# Designing a Nanobody Against a LAGLIDADG Homing Endonuclease Domain

The target is a homing endonuclease LAGLIDADG domain-containing protein from Agaricomycetes, and the sequence used here may be one domain of it. Homing endonucleases are enzymes that cut DNA at long, specific recognition sites.

Target sequence: MNKALKEMLVGVILGDAHIKKTGLNKAFISFEQSIKKLDYLNHLLTITKNEGLSLMNDKLREYTRTDLRNSSISQSGYFRTHSIEQLKPIADLFLDYSGKKVIPLNIAEHLTPRSLAFWIMDDGQHVKNGGLTLCTTPP

The site combines several kinds of surface. A helix presents Leu116, Trp119 and Ile120, which are greasy. A strand running from Leu132 to Cys135 has exposed backbone that a binder can pair with. Loops add charge, with acidic Asp123 and basic Lys128 among them.

The binder is a nanobody, a single antibody domain that makes contact through three loops (CDR1, CDR2 and CDR3) and some framework. Residues are numbered sequentially along each chain, not by an antibody scheme.

Starting nanobody: DVQLVESGGGVVQPGGSLRLSCVASGYIFGIAAYGWYRQAPGKEREKVAHIFRGGATLYADSAKGRFTISRDESKNTVYLQMNSLRPEDTAAYYCRARRLIGRPSYWGQGTLVTVSS

Modelled complex:
Amino acid sequence: MNKALKEMLVGVILGDAHIKKTGLNKAFISFEQSIKKLDYLNHLLTITKNEGLSLMNDKLREYTRTDLRNSSISQSGYFRTHSIEQLKPIADLFLDYSGKKVIPLNIAEHLTPRSLAFWIMDDGQHVKNGGLTLCTTPP
Amino acid sequence: DVQLVESGGGVVQPGGSLRLSCVASGYIFGIAAYGWYRQAPGKEREKVAHIFRGGATLYADSAKGRFTISRDESKNTVYLQMNSLRPEDTAAYYCRARRLIGRPSYWGQGTLVTVSS
Repeated sequence: MNKALKEMLVGVILGDAHIKKTGLNKAFISFEQSIKKLDYLNHLLTITKNEGLSLMNDKLREYTRTDLRNSSISQSGYFRTHSIEQLKPIADLFLDYSGKKVIPLNIAEHLTPRSLAFWIMDDGQHVKNGGLTLCTTPP
Repeated sequence: DVQLVESGGGVVQPGGSLRLSCVASGYIFGIAAYGWYRQAPGKEREKVAHIFRGGATLYADSAKGRFTISRDESKNTVYLQMNSLRPEDTAAYYCRARRLIGRPSYWGQGTLVTVSS
């Protein structure tokens, strides 16, 4: 897995992206965002394609949900990868034995400024993602 | 269980400066990032600047070069130094704290910044 792809995946998995182990040695990742953030979701799709992950969807899917408890309506965009072996190492990093997402004890070894930027951009709140410039400062 | 209190807002002329403060209290050990956000009337709330545990910073294009986010750990305070202020910077400014795991984030009540001649 190349560095640019790993940096993005670390950031979005800490955010709202869903990762799931499948079979003995594979995983998939899926991405879902409000339709108000489709530009960001298309950006993720473009990176994912360009970095060579096998995609189940080569275009975003849009769909509407109704919450039966309160009849609220939400609209989302979505895409996911195929189940692939390339994602197993990052799934092992973020999923416990039961498949629940956890923060690994060694997370600091995997965080970069770019990962943190993706973590901030991958926000479920209705907050505008402007252009962002990352500045690192020495510890 | 985390409280954030912003201060330092006010009225200033174009080209002026303000320093916003955000004092964090409660159980703040696990906070991975603090950020400043703003919302002008009739507009969506937008990201302005973030500071991460470890000192890295992230700025919106509209803020870079003019605004500086910083943190004083001894005072549990996050600052936004705003220079070269423009009428477009007029907004309510909000402090936000985020943990790395889970989704609860903590927001302050906001401080109003008005830039007008």

All structures here are computed, and so are the outcomes: each variant was ranked by how favorable a structure prediction model judged its interface, and nothing was measured. Each step altered the parent sequence, meaning the best-ranked design so far, and a variant became the new parent only if it ranked higher.

## 1. G54R/Y59F/R99L

This step changed Gly54 and Tyr59 in CDR2 and Arg99 in CDR3. The variant ranked far lower than the parent sequence, which was kept. In the parent, binder Tyr59 paired backbone to backbone with target Thr133 and rested on Cys135, Arg99 only grazed Trp119, and Gly54 had no lasting contact. The model gave no trustworthy placement for the variant, so the contacts cannot say which substitution did the harm.

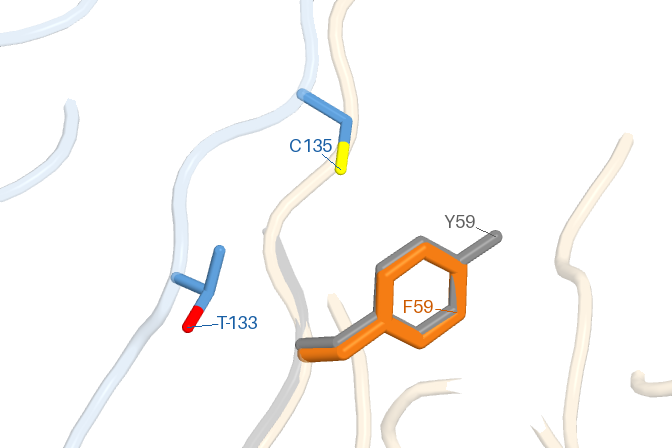
Y59F near target Thr133 and Cys135, with the variant laid onto the earlier pose; the old side chain is gray, the new one orange and the target blue. Only one of the repeated predictions is pictured each time, with dashes for its possible hydrogen bonds; some don't hold up in repeat predictions, and the text doesn't count them.

## 2. R98N

A single substitution in CDR3 replaced Arg98 with asparagine. It was predicted to destabilize the complex strongly, and the parent sequence stayed. Arg98 had lain against target Trp119. Asparagine is polar but much shorter, so it probably could not cover the tryptophan as well. The variant's own pose was too uncertain to confirm this.

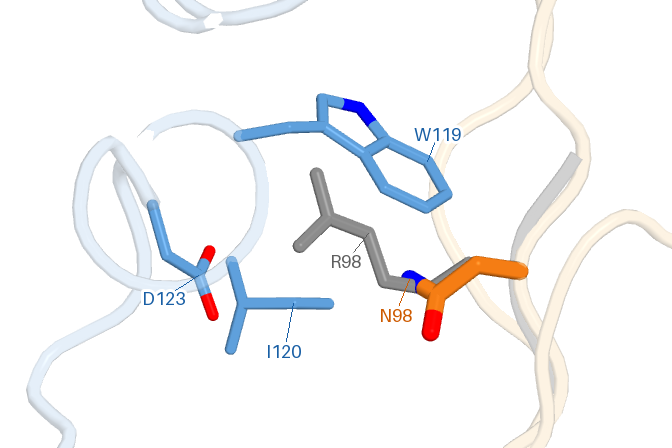
R98N laid onto the earlier pose, with target Trp119, Ile120 and Asp123.

## 3. A33T/R98I/R103L

Here Ala33 in CDR1 changed along with Arg98 and Arg103 in CDR3. The variant ranked far lower and was dropped. In the parent, Ala33 and Arg98 both lay against Trp119, while Arg103 came only fleetingly near Asp16. R98I and R103L each removed a positive charge from a site with acidic residues, which may have hurt. With no reliable pose and three substitutions together, the blame cannot be divided.

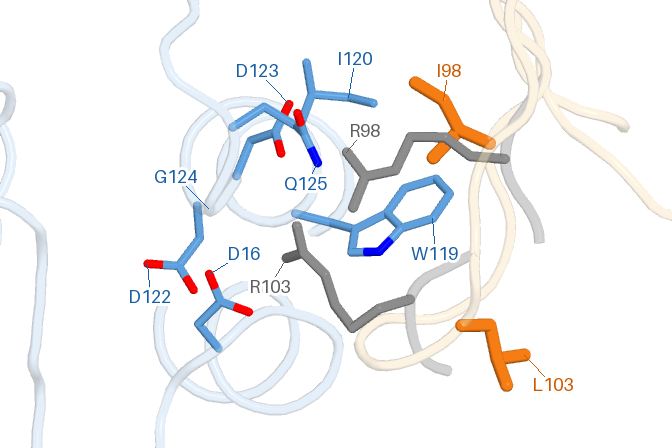
R98I and R103L laid onto the earlier pose, with target Asp16, Trp119 and Asp123 among the residues drawn.

## 4. A32D/F52Y/R98S

This step altered one residue in each loop: Ala32 in CDR1, Phe52 in CDR2 and Arg98 in CDR3. The combination ranked lower, and the parent sequence was retained. All of these residues had touched Trp119, and Phe52 also reached Leu116 and Ile120. Each substitution brought a more polar or charged group to a greasy patch, a likely mismatch. The model was unsure of the new pose, so their separate effects stay hidden.

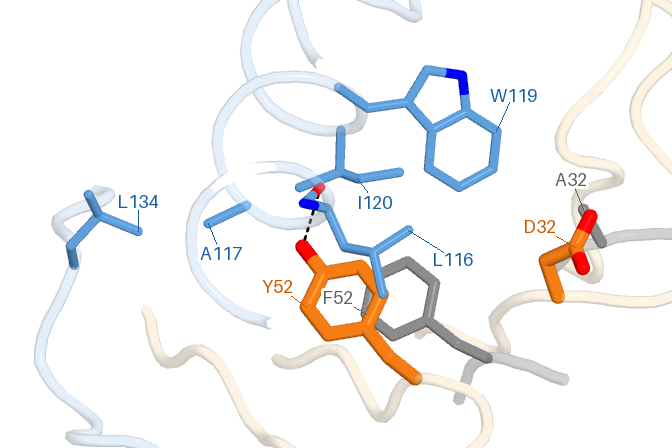
A32D and F52Y, with target Leu116, Ala117, Trp119, Ile120 and Leu134.

## 5. I101L

Ile101 in CDR3 became leucine, a side chain of the same size but a different shape. The variant ranked higher and became the new parent sequence. Binder Ile101 had rested on target Ile103 alone. Leu101 also lay along Leu14, Lys101 and Val102, and its backbone bonded to that of Leu14. Elsewhere, binder Lys47 formed a salt bridge with Asp123, and the side chain of Arg98 bonded to the backbone of Trp119 and Ile120. Leucine's shape may simply have suited this greasy edge better.

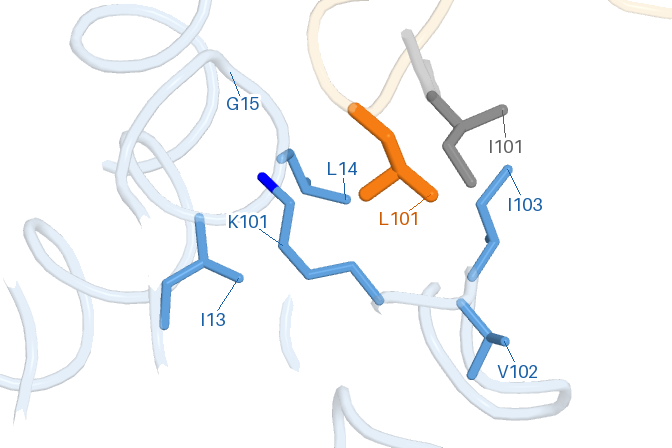
I101L, with the old binder laid onto the new pose and target Leu14, Lys101, Val102 and Ile103 among the residues drawn.

## 6. G55S/R96Y/R99T

Gly55 in CDR2 changed together with Arg96 and Arg99 in CDR3. The variant ranked lower, so the parent sequence stood. Arg96 had held a salt bridge with target Asp123; Tyr96 kept only a hydrogen bond. Exchanging a charge pair for a neutral contact probably weakened this spot. Ser55 and Thr99 made only passing contacts. Leu101 also lost its backbone bond to Leu14, and the group's effects cannot be separated.

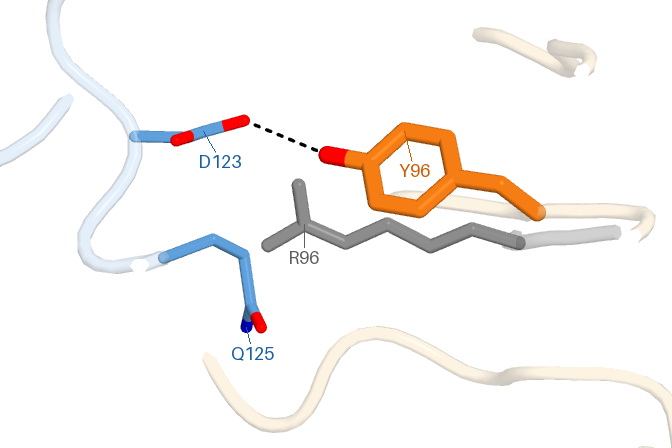
R96Y, with target Asp123 and Gln125.

## 7. G54N/R96Y/L101V

This step touched Gly54 in CDR2 and Arg96 and Leu101 in CDR3. It was predicted to destabilize the complex strongly and was not carried forward. Tyr96 again had a hydrogen bond to Asp123 in place of the salt bridge. Val101 lost everything Leu101 had held around target Leu14 and Lys101, perhaps because valine is shorter. Asn54 merely skimmed Leu116. Lys47 lost its salt bridge with Asp123 too, so the damage was spread out.

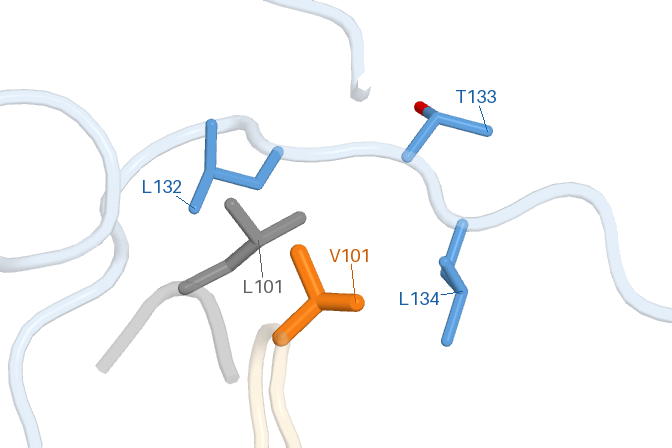
L101V, with the old binder laid onto the new pose and target Leu132, Thr133 and Leu134.

## 8. L100I/L101A/R103Y

Three nearby CDR3 residues were replaced at once. The variant ranked far lower, leaving the parent sequence in place. Leu100 had rested on target Leu14, Ile103 and Trp119, with Leu101 beside it on much of the same patch. Alanine has far less greasy surface than leucine, so L101A is a plausible contributor. No dependable pose emerged, and the step does not isolate it.

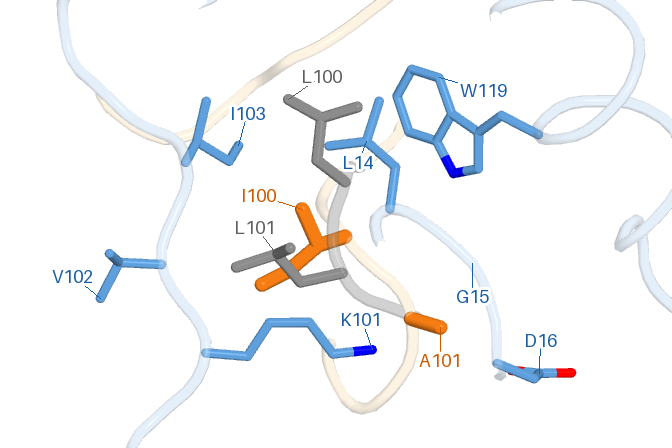
L100I and L101A, with target Leu14, Lys101, Ile103 and Trp119 among the residues drawn.

## 9. A56W/R98D/L101S

Ala56 in CDR2 changed with Arg98 and Leu101 in CDR3. The result ranked far lower and was set aside. In this parent, Arg98 touched Trp119 and Ile120 and formed a salt bridge with target Asp123. Aspartate there would bring negative charge toward negative charge, a probable source of repulsion. Large Trp56 and polar Ser101 could also have contributed, and the model settled on no clear pose.

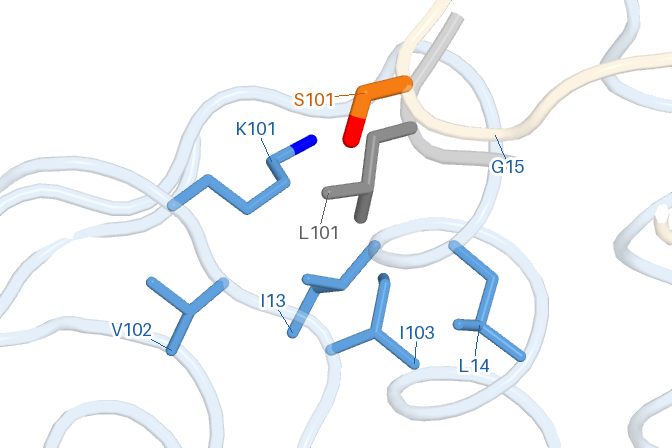
L101S, with target Leu14, Lys101, Val102 and Ile103 among the residues drawn.

## 10. R96K

Arg96 in CDR3 was changed to lysine, alone and with its positive charge kept. The variant ranked lower, and the parent sequence remained. Lys96 still formed a salt bridge with target Asp123, so charge by itself was not enough. The visible losses lay next door: Lys47 gave up its own salt bridge with Asp123, and Arg98 let go of Ile120. Why so mild a substitution disturbed them is not clear from the contacts.

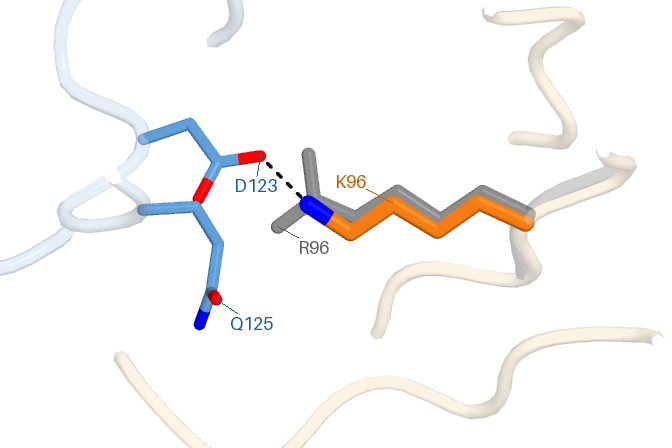
R96K, with target Asp123 and Gln125.

## 11. Y59R/R98M/S105R

This step changed Tyr59 in CDR2 and Arg98 and Ser105 in CDR3. It ranked higher and became the parent sequence. Arg59 kept the backbone pairing with Thr133, though it left Cys135. Met98 gave up the salt bridge with target Asp123 but stayed against Trp119 and Ile120, while Arg105 made a new salt bridge with that same aspartate. A plausible reading is that greasy methionine suited the tryptophan while Arg105 restored the charge pairing. Some backbone bonds near Leu14 and Gly15 were lost, and no single substitution can claim the gain.

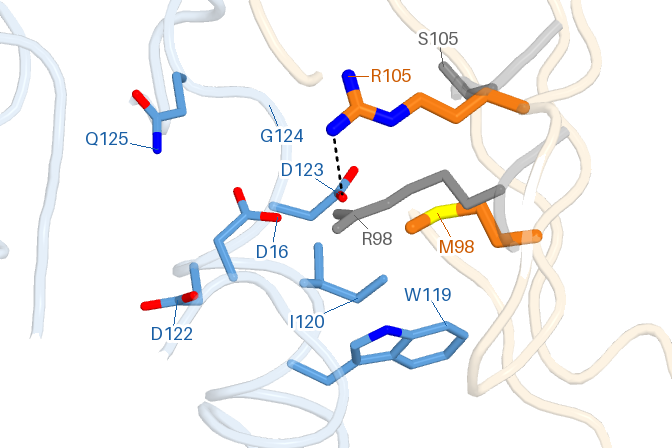
R98M and S105R, with target Trp119, Ile120 and Asp123 among the residues drawn.

## 12. I28T/L100I/P104I

Ile28 in CDR1 changed with Leu100 and Pro104 in CDR3. The variant was predicted to stabilize the complex and became the new parent sequence. Ile100 kept Leu100's contacts with target Leu14 and Trp119 and added Ile103 and Leu111, consistent with a greasy side chain settling into a greasy patch. Neither residue 28 nor residue 104 had a lasting contact before or after. Binder Arg103 gained a bond to the backbone of Gly15, though it also sat near the like-charged target Lys101. The credit remains shared.

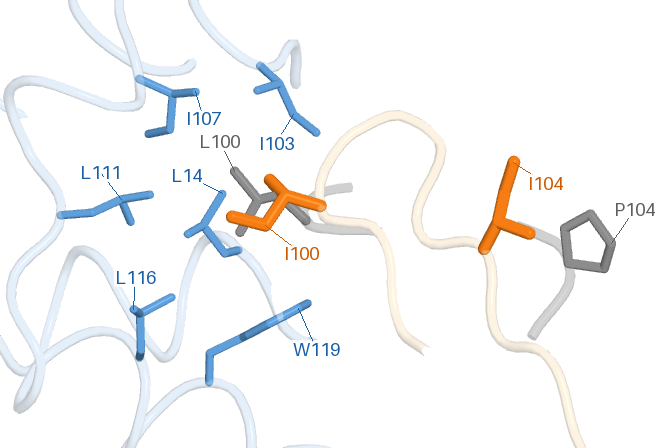
L100I and P104I, with target Leu14, Ile103, Leu111 and Trp119 among the residues drawn.

## 13. A32Y/I100F/L101F

One CDR1 residue and two neighbors in CDR3 all became large aromatics. The variant ranked far lower and was discarded. The whole binder moved. Tyr32 lost Ala32's contact with Trp119, and both new phenylalanines ended up against target Lys101, with Ile100's greasy contacts gone. The added bulk was probably too much for the old arrangement, though which ring mattered most is unknown.

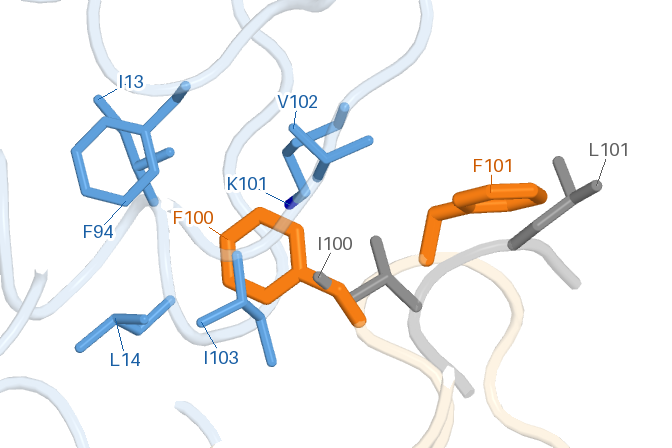
I100F and L101F, with the old binder laid onto the new pose and target Leu14, Lys101 and Ile103 among the residues drawn.

## 14. R59P/R96Q/I100V

Arg59 in CDR2 changed with Arg96 and Ile100 in CDR3. This combination ranked far lower, so the parent sequence was kept. Pro59 lost the backbone pairing with Thr133, and Gln96 only brushed Asp123 where Arg96 had formed a salt bridge. Val100 still covered Leu14, Leu111 and Trp119. The neutral glutamine could not replace the lost charge pair, which likely mattered, but the substitutions were not tested apart.

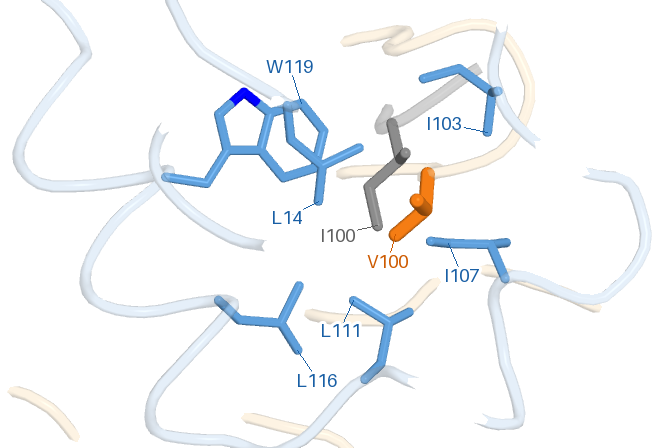
I100V, with target Leu14, Ile103, Ile107, Leu111 and Trp119 among the residues drawn.

## 15. F52Y

Phe52 in CDR2 became tyrosine, this time alone. The variant ranked far lower, and the parent sequence held. Phe52 had rested on target Leu116, Ala117 and Ile120, all nonpolar. Tyrosine differs only by a hydroxyl, so the likeliest problem is a polar group placed in greasy surroundings. The model had no firm pose for the variant, which leaves this an inference.

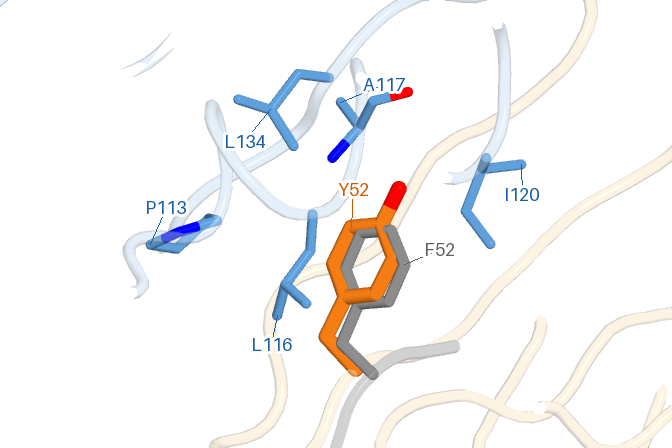
F52Y, with target Pro113, Leu116, Ala117, Ile120 and Leu134.

## 16. F29S/A56G/G102R

This step combined Phe29 in CDR1, Ala56 in CDR2 and Gly102 in CDR3. It was predicted to destabilize the complex strongly and went no further. Ala56 had touched target Pro113 and Thr136; glycine, with no side chain to offer, only grazed Cys135. Phe29 had no lasting contact to lose, and Arg102 gained none. Phe52 also left Ala117. These modest shifts do not fully account for so large a drop.

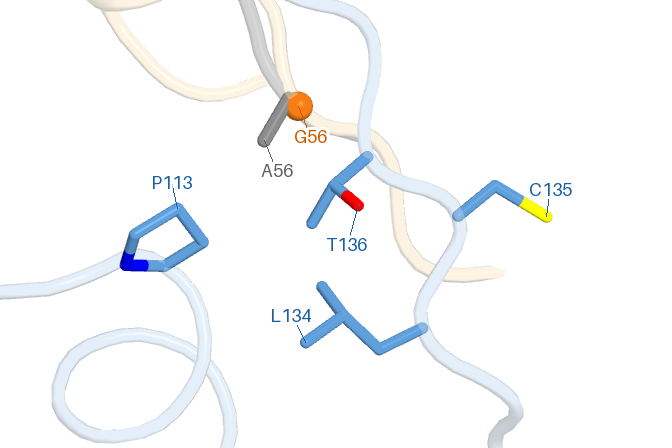
A56G, with target Pro113, Leu134, Cys135 and Thr136.

## 17. A33S

Ala33 in CDR1 was changed to serine on its own. The variant ranked far lower, and the parent sequence was retained. Ala33 had made only light contact with Trp119 and Ile120, yet the whole pose moved with serine in place. Ala32 left Trp119, and the backbone bond between binder Arg45 and target Lys128 was lost. A polar hydroxyl may be unwelcome beside these greasy residues, but the contacts do not show how it caused the shift.

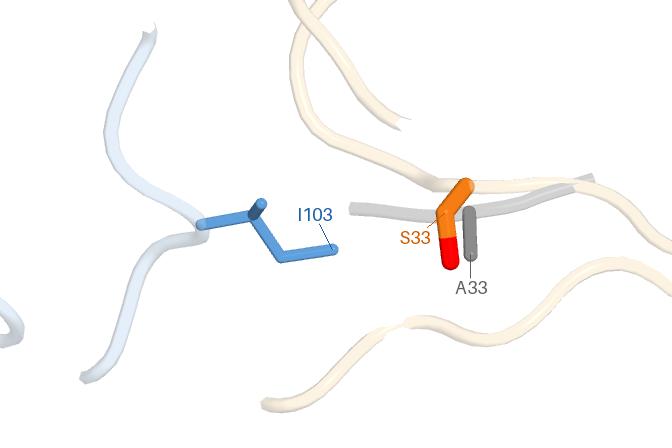
A33S, with the old binder laid onto the new pose and target Ile103.

## The final design

The best-ranked design was the variant from step 12, which also carries the substitutions from steps 5 and 11. It ranked far higher than the starting nanobody, and its predicted interface is moderately confident.

Final nanobody: DVQLVESGGGVVQPGGSLRLSCVASGYTFGIAAYGWYRQAPGKEREKVAHIFRGGATLRADSAKGRFTISRDESKNTVYLQMNSLRPEDTAAYYCRAMRILGRIRYWGQGTLVTVSS

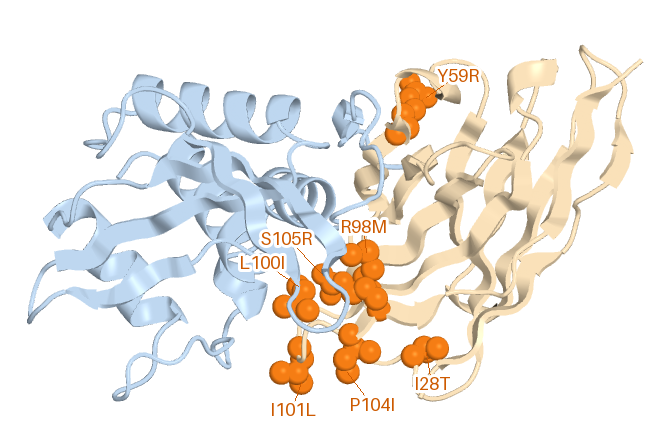
The whole final complex, with the target pale blue, the binder pale orange and the side chains that differ from the start as orange spheres.

## What this target wants from a binder

The predictions favor a greasy center. Position 52 should stay phenylalanine: tyrosine ranked far lower alone and also lost in company. Alanine is favored at 33, where serine alone was costly, and probably at 32, where larger or charged replacements appeared only in losing combinations.

In CDR3, position 98 needs a side chain long enough to cover Trp119. Asparagine failed alone, while methionine ranked higher only alongside other substitutions. Position 100 favors a midsized greasy residue; isoleucine appeared in both a losing and a winning group, so its value depends on context. At 101, leucine beat isoleucine directly, although its contacts thinned in later parents. Smaller or aromatic residues there lost only in combinations.

Around Asp123, positive charge is favored. Arginine at 96 outranked lysine, and Arg105 adds a second salt bridge in the final model. Arg103 pairs with Asp16, and its replacements lost only in mixed steps. The backbone pairing of residue 59 with Thr133 also seems worth protecting, since it survived a change to arginine but not one to proline.

What to avoid, on these predictions, is polar groups against the Leu116 to Ile120 patch, negative charge near Asp123 and crowded aromatics at 100 and 101. The last two warnings rest on combined substitutions, so they are the first to test singly.